Scientist: The target is a cupin type-2 domain-containing protein from Burkholderiales: MAQAHARPGEVVRLAPYGERLAEHRTTAILKAEQLELVRIVLPAGRGLPEHRAPGEITVLCLEGRIAFDTPAGRQVMQAGDLIHLPRQEPHALLALENASALVTLCIARTA

The starting nanobody, numbered sequentially along its chain, is: EVKLVESGGGLVQPGGSLRLSCAASGSIDNYEYVGWYRQTPGKQRDLVADITNEDSTNYGDSVKGRFTISRDNTKNTVYLQMNSLKPEDTAVYYCYGKLFFGGRYWGQGTQVTVSS

Modelled complex:
């Protein structure tokens, strides 16, 4: 059963999953007119290979440790760390520990 | 690098079966959906089937009831079981995936030929 997206004005709780992280899957939190928010869930050793997003993104690490690769090199993110990437910037993620992160994607508006 | 790799294509007689596999790089749970399109010469690619990370499935009308899509998260693989194959199922079958917040990716394709 697909999860319902958050409605405008609804509070979303993004507490760490902790020891139960592997019981959760990556989900879209909301898909709005100009924004998509996704909570990514990465058990240790799992990741996203190098890819590009169609718009600007931010990645906020919610728990664990994530190796974040860009053309500038590898940086390790932990809870509370945030990174911003411009549109089409190549990046990859690897969870060094069970991790989750909130991704915000900016979608180009129609005129 | 995002990679989707198909296998399992080949030649089969009408009424036969094939199982296609699509191995995905990274964790398949990070794909919003993965699935299959097919293309015959001179035509556009048509949806065959897709499956979401929540196991919701969608099928093209011409294959509904004959084909079954499934996934195995432990192997990072999506399968297409094709039964009751017909000559009109002859095509190149492409694995196709959309990452959450990311782009759309295609495999290289695998040929399926149904003929007597």
């Amino acid at each position: 059963m697909a999860q319902a997206h958050a409605r405008p004005g609804e509070v979303v709780r993004l507490a760490p999953y902790g020891e139960r992280l592997a019981e959760h899957r990556t989900t879209a939190i909301l898909k709005a007119e100009q924004l998509e928010l996704v909570r990514i869930v990465l058990p240790a050793g799992r990741g996203l290979p190098e890819h590009r997003a169609p718009g600007e993104i931010t990645v906020l690490c919610l728990e664990g440790r994530i190796a974040f690769d860009t053309p500038a090199g590898r940086q390790v993110m932990q809870a509370g760390d945030l990174i911003h990437l411009p549109r089409q910037e190549p990046h990859a993620l690897l969870a060094l520990e069970n991790a989750s992160a909130l991704v915000t994607l900016c979608i180009a508006r129609t005129a | 690098e995002v990679k989707l790799v198909e296998s399992g294509g080949g030649l089969v007689q009408p009424g036969g079966s094939l199982r296609l596999s699509c191995a995905a790089s990274g964790s398949i749970d990070n794909y919003e959906y993965v699935g299959w399109y097919r293309q015959t010469p001179g035509k556009q690619r048509d949806l065959v089937a897709d499956i979401t990370n929540e196991d919701s499935t969608n099928y093209g009308d011409s294959v509904k009831g004959r084909f079954t899509i499934s996934r195995d998260n432990t192997k990072n693989t999506v399968y297409l079981q094709m039964n009751s194959l017909k000559p009109e199922d002859t095509a190149v079958y492409y694995c196709y995936g959309k990452l959450f917040f990311g782009g759309r990716y295609w495999g290289q394709g695998t040929q399926v030929t149904v003929s007597s």

Colleague: All the structures and outcomes here are computed, not measured.

Scientist: Does E32K/G103P enhance binding? The binder's E32, in CDR1, forms a salt bridge with target K31, and G103, in CDR3, grazes target R52.

Colleague: No, predicted binding drops, and no reliable pose emerges. Lysine may repel target K31, and proline may constrain the loop.

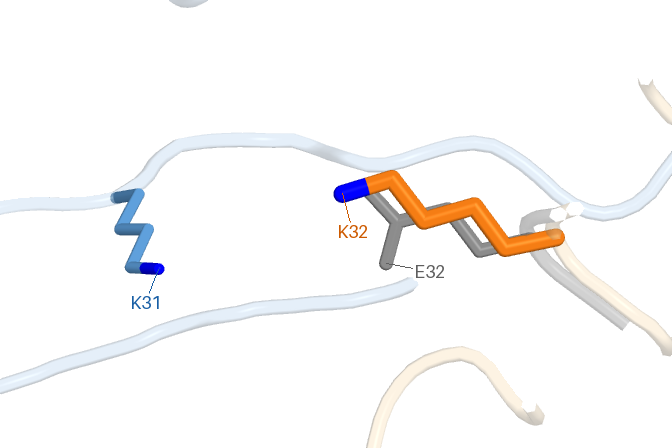
E32K beside target K31, with the old side chain gray, the new one orange and target residues blue. In every panel, a dashed line is a polar contact in that particular model; the discussion ignores those that don't recur across predictions.

Scientist: Should D29Y/Y105F count as a gain of binding? D29 in CDR1 brushes target R25 and T26, and Y105 in CDR3 brushes target H51 and R52.

Colleague: No, it is predicted to be about neutral. Y29 rests against target R25, while F105 makes no lasting contact. These peripheral changes may offset each other, and the parent stays.

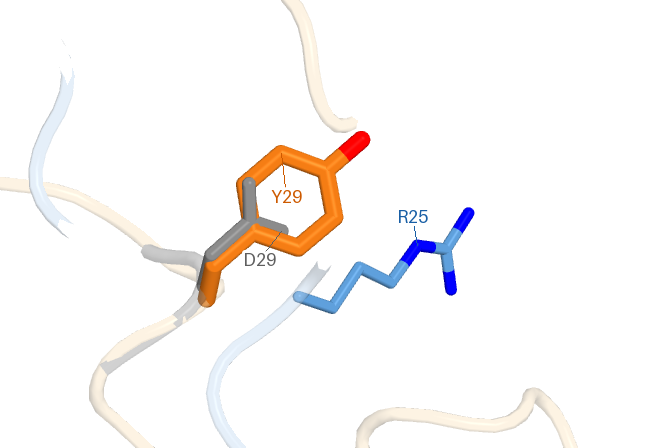
D29Y beside target R25.

Scientist: How does E54T/F100T affect the bound state? E54 in CDR2 touches target A2 and hydrogen-bonds to the Q3 backbone. F100 in CDR3 lies against target T26, T27, A28 and V38.

Colleague: The modelled complex is greatly destabilised, with no trustworthy pose. Threonine probably cannot cover the strand surface that the ring does, though losing E54 may also matter.

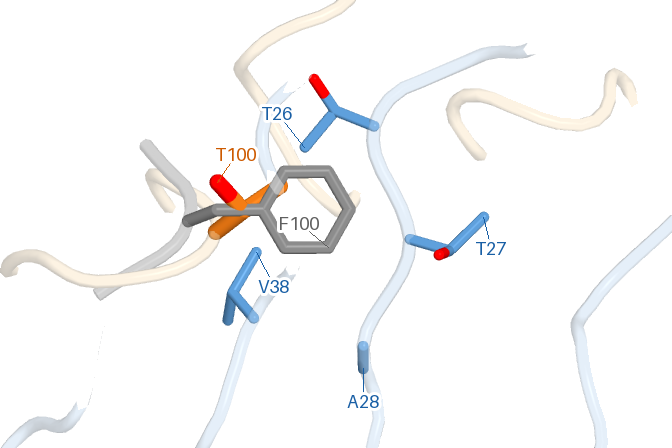
F100T with target T26, T27, A28 and V38.

Scientist: Does D29N/F100V/F101H improve binding? Besides those contacts of D29 and F100, F101 nestles among target V38, I40, L48, H51, V103 and L105.

Colleague: No, predicted binding falls sharply and the pose is uncertain. Shrinking one ring to valine and making the other polar likely sacrifices much hydrophobic burial.

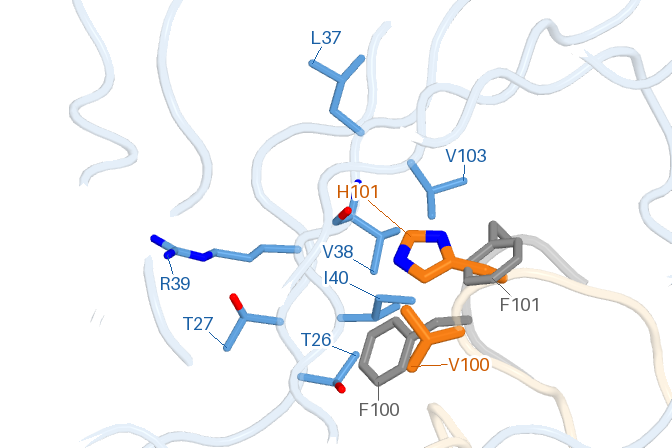
F101H and F100V laid onto the parent's pose, near target T26, V38, I40 and V103.

Scientist: Is L99S/Y105S a gain? L99 in CDR3 leans on target H51, which Y105 also brushes.

Colleague: No, it is a predicted loss, without a dependable pose. Two small serines may leave that histidine poorly covered.

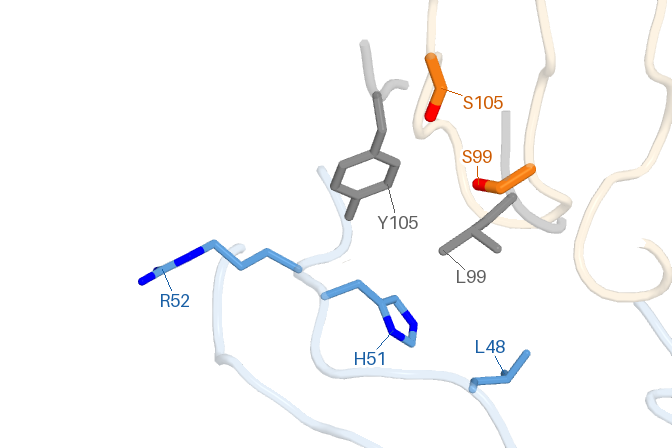
L99S and Y105S with target L48, H51 and R52.

Scientist: What does N30F/F101Y do to the complex? N30 in CDR1 touches target L48, and F101 occupies that largely hydrophobic pocket.

Colleague: It is predicted to stabilise it, and this mutant becomes the parent. F30 reaches target I40 as well as L48. Y101 hydrogen-bonds to target H51 and H91 while contacting A53, I57, V103 and L105. Tyrosine plausibly suits a greasy pocket containing histidines, but either edit could supply the gain.

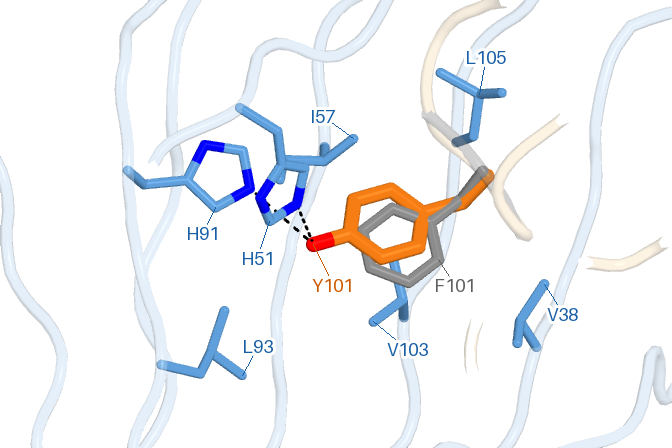
F101Y among target V38, H51, I57, H91, V103 and L105.

Scientist: Does F100S/Y101K strengthen binding? F100 covers target T26 to A28 and V38, and Y101 bonds to the two histidines.

Colleague: No, it weakens predicted binding greatly, leaving no credible pose. Both rings are gone, and burying a lysine's charge is probably costly.

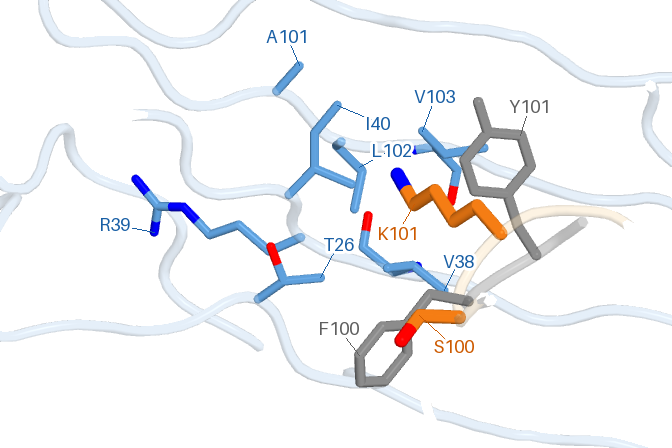
Y101K and F100S laid onto the parent's pose, near target T26, V38, I40 and V103.

Scientist: Would you call V34I/G103D a gain of binding? V34 in CDR1 has no stable target contact, and G103 now shares a backbone hydrogen bond with target R52.

Colleague: Yes, a predicted gain, and it is our new parent. D103 keeps that bond, lies against target R52 and A53, and hydrogen-bonds to Q88. The binder's Y105 also bonds to the R52 backbone, although D55 loses its salt bridge to target R25. I34 makes no steady contact, so better anchoring by aspartate is the likelier explanation, though neither edit appears alone.

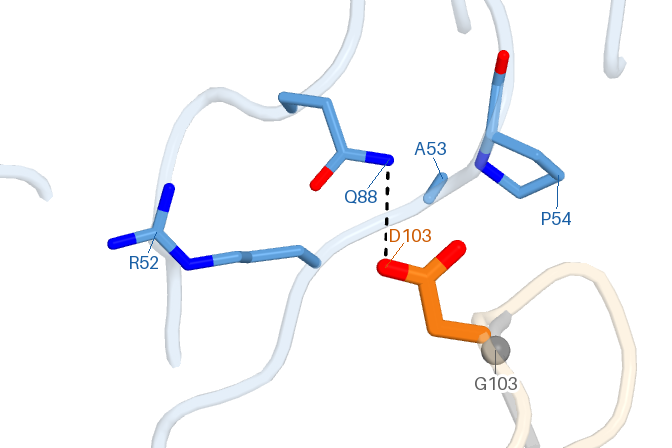
G103D with target R52, A53, P54 and Q88.

Scientist: How does the bound state respond to F30Y/F100L? F30 here touches target T26, L42 and L48, and F100 spans T26 to A28 and V38.

Colleague: It is destabilised in the prediction. Y30 keeps its neighbours and adds a hydrogen bond to the target V41 backbone, but L100 loses T27 and A28. Hydrophobicity alone may not replace a broad, flat ring.

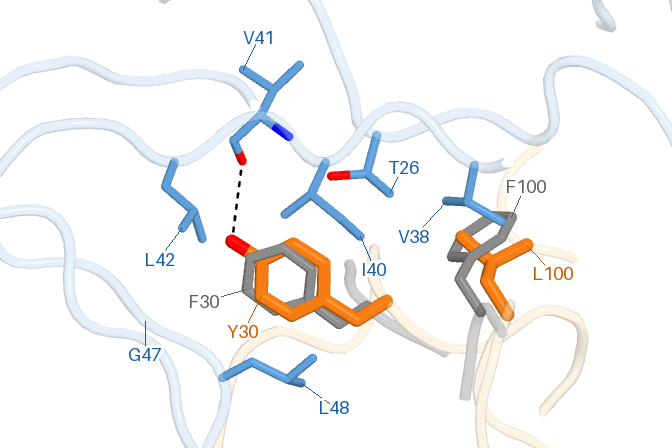
F30Y and F100L with target T26, V38, V41, L42 and L48.

Scientist: Does D29N/L99Y enhance binding? D29 skims target T26, and L99 rests on target H51.

Colleague: No, expected binding is reduced. Both positions keep those contacts. The binder's Y105 loses its bond to the target R52 backbone, while D55 regains its salt bridge with R25, so the contacts give no clear explanation.

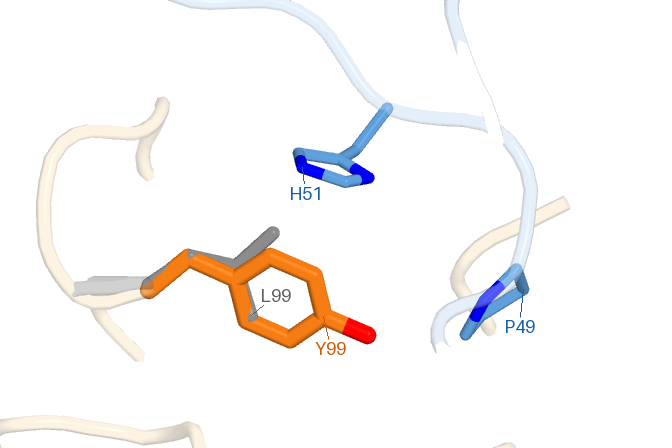
L99Y with target P49 and H51.

Scientist: Does D55G/G102A/R104E qualify as a gain? D55 in CDR2 and R104 in CDR3 lack steady contacts, and G102 grazes target R52, A53 and P54.

Colleague: Yes, it gains predicted binding and becomes the parent. A102 also brushes target H51, while G55 and E104 make no lasting contacts. The binder's D29 picks up a salt bridge with target R46. Alanine might steady the loop, or glutamate suit the nearby target arginines, but the contacts don't settle it.

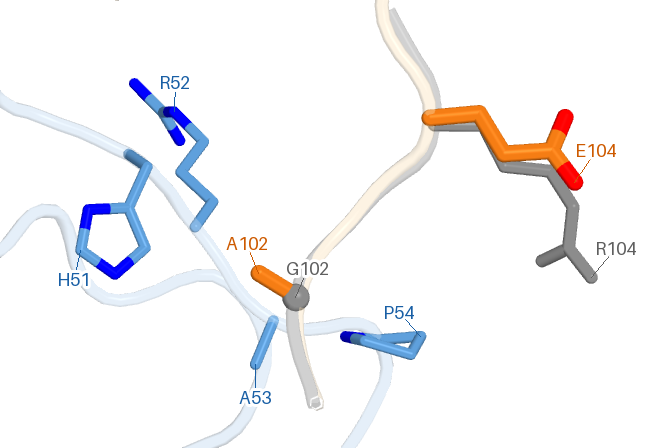
G102A and R104E with target H51, R52, A53 and P54.

Scientist: What is the impact of D29F/E54D/Y101G? D29 pairs with target R46, E54 touches target A2 and R25, and Y101 fills the histidine pocket.

Colleague: The predicted complex is strongly destabilised, and the pose shifts. F29 settles on target R25, D54 hardly reaches A2, and G101 only skims the pocket. Emptying that pocket is probably the main cost, compounded by the missing salt bridge.

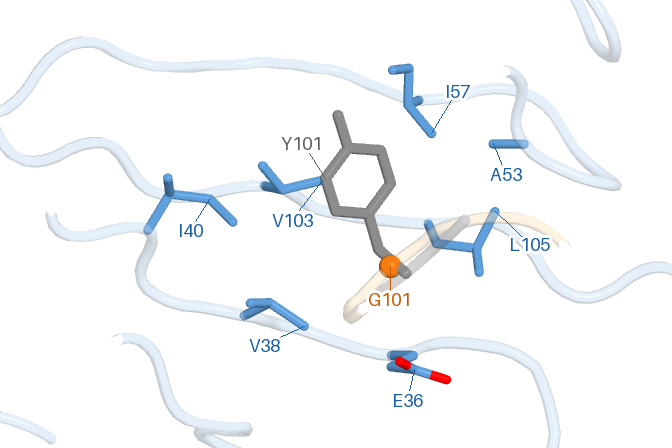
Y101G with target V38, I40, A53, I57, V103 and L105.

Scientist: Does L99S/Y101A/Y105T improve binding? All three original residues touch target H51. Y101 also bonds to H91, and Y105 to the R52 backbone.

Colleague: No, modelled binding is much weaker. S99 and T105 lose hold of the target, and A101 merely grazes its A53, P54 and L105. The binder's F30 picks up target H51, but apparently cannot replace three large side chains.

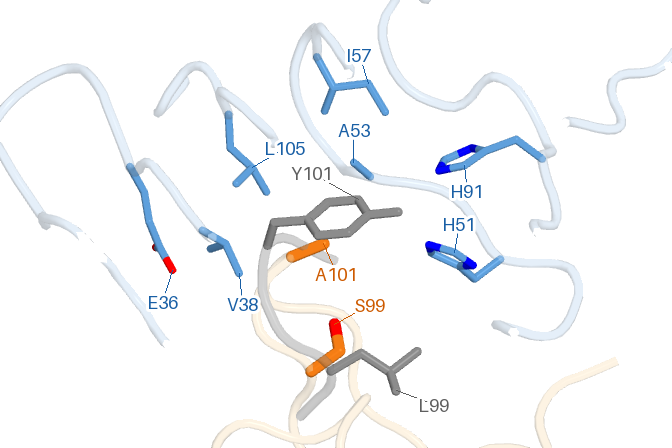
Y101A and L99S with target V38, H51, A53, I57, H91 and L105.

Scientist: Is N53W/E54D/F100S a gain of binding? N53 in CDR2 touches target R25 and bonds to the T26 backbone. E54 meets target A2 and R25, and F100 covers T26, T27 and V38.

Colleague: No, it loses predicted binding. D54 and S100 make only glancing contacts, while W53 lies across target T26, T27 and A28. Tryptophan may partly cover the vacated surface, which could explain why the loss is milder than with F100S/Y101K, though that mutant also loses its tyrosine.

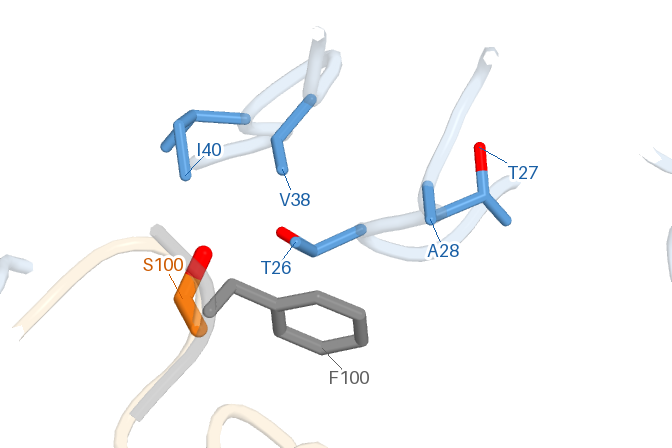
F100S with target T26, T27, A28, V38 and I40.

Scientist: How would you characterise the effect of F30T/Y101F? F30 contacts target T26, I40 and L48, and Y101 bonds to H51 and H91.

Colleague: The bound state is predicted to be heavily destabilised. T30 retains only target L48. F101 still occupies the pocket but cannot make those hydrogen bonds. This largely undoes N30F/F101Y, so lost coverage and lost bonds probably both contribute.

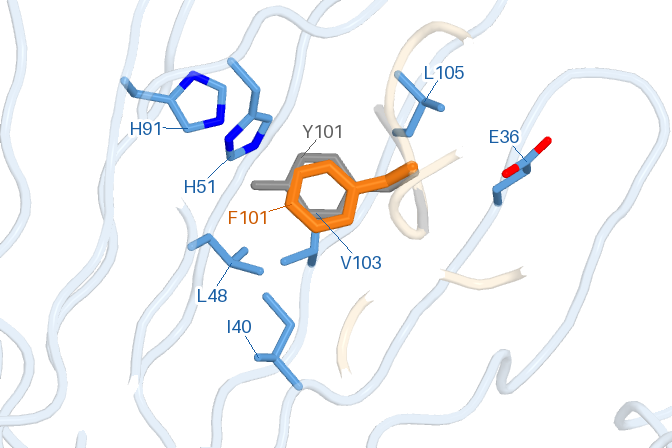
Y101F with target I40, L48, H51, H91, V103 and L105.

Scientist: Does F30L/Y101F/Y105S enhance binding? F30 and Y101 have those same contacts, and Y105 touches target H51 and bonds to the R52 backbone.

Colleague: No, it reduces predicted binding, though less than F30T/Y101F. L30 covers target T26, I40, L42 and L48, F101 again lacks the histidine bonds, and S105 disengages. The milder loss suggests that leucine suits position 30 better than threonine.

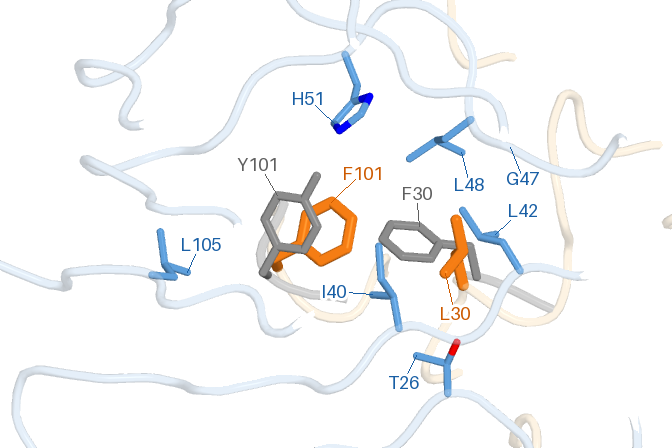
Y101F and F30L with target T26, I40, L42, L48, H51 and L105.

Scientist: Which design comes out best overall?

Colleague: The one carrying N30F/V34I/D55G/F101Y/G102A/G103D/R104E, which is predicted to bind far better than the start, with a confidently modelled interface: EVKLVESGGGLVQPGGSLRLSCAASGSIDFYEYIGWYRQTPGKQRDLVADITNEGSTNYGDSVKGRFTISRDNTKNTVYLQMNSLKPEDTAVYYCYGKLFYADEYWGQGTQVTVSS

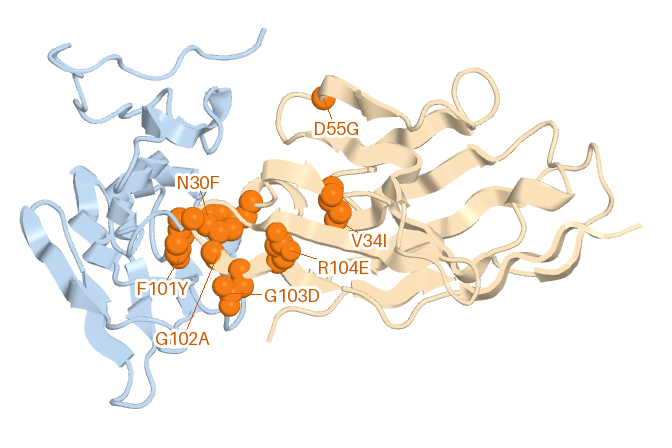
The final complex, with the target pale blue, the binder pale orange and the side chains that differ from the start as orange spheres.

Scientist: So what does this target want from a binder?

Colleague: The predictions favor three aromatic side chains: tyrosine at 101, in the hydrophobic pocket and bonded to target H51 and H91; phenylalanine at 100, over target T26, T27 and V38; and phenylalanine at 30, against target I40 and L48.

Around them, they favor the binder's L99 and Y105 on target H51, D103 against target R52 and Q88, and the acidic D29 and E32 facing target R46 and K31. In CDR2, N53 and E54 hold the region around target R25.

They disfavor small or charged replacements at 100 and 101, losing the tyrosine hydroxyl at 101, shrinking 99 and 105 together, and lysine at 32 with proline at 103. Since every mutant combines edits, these preferences for individual positions remain inferences.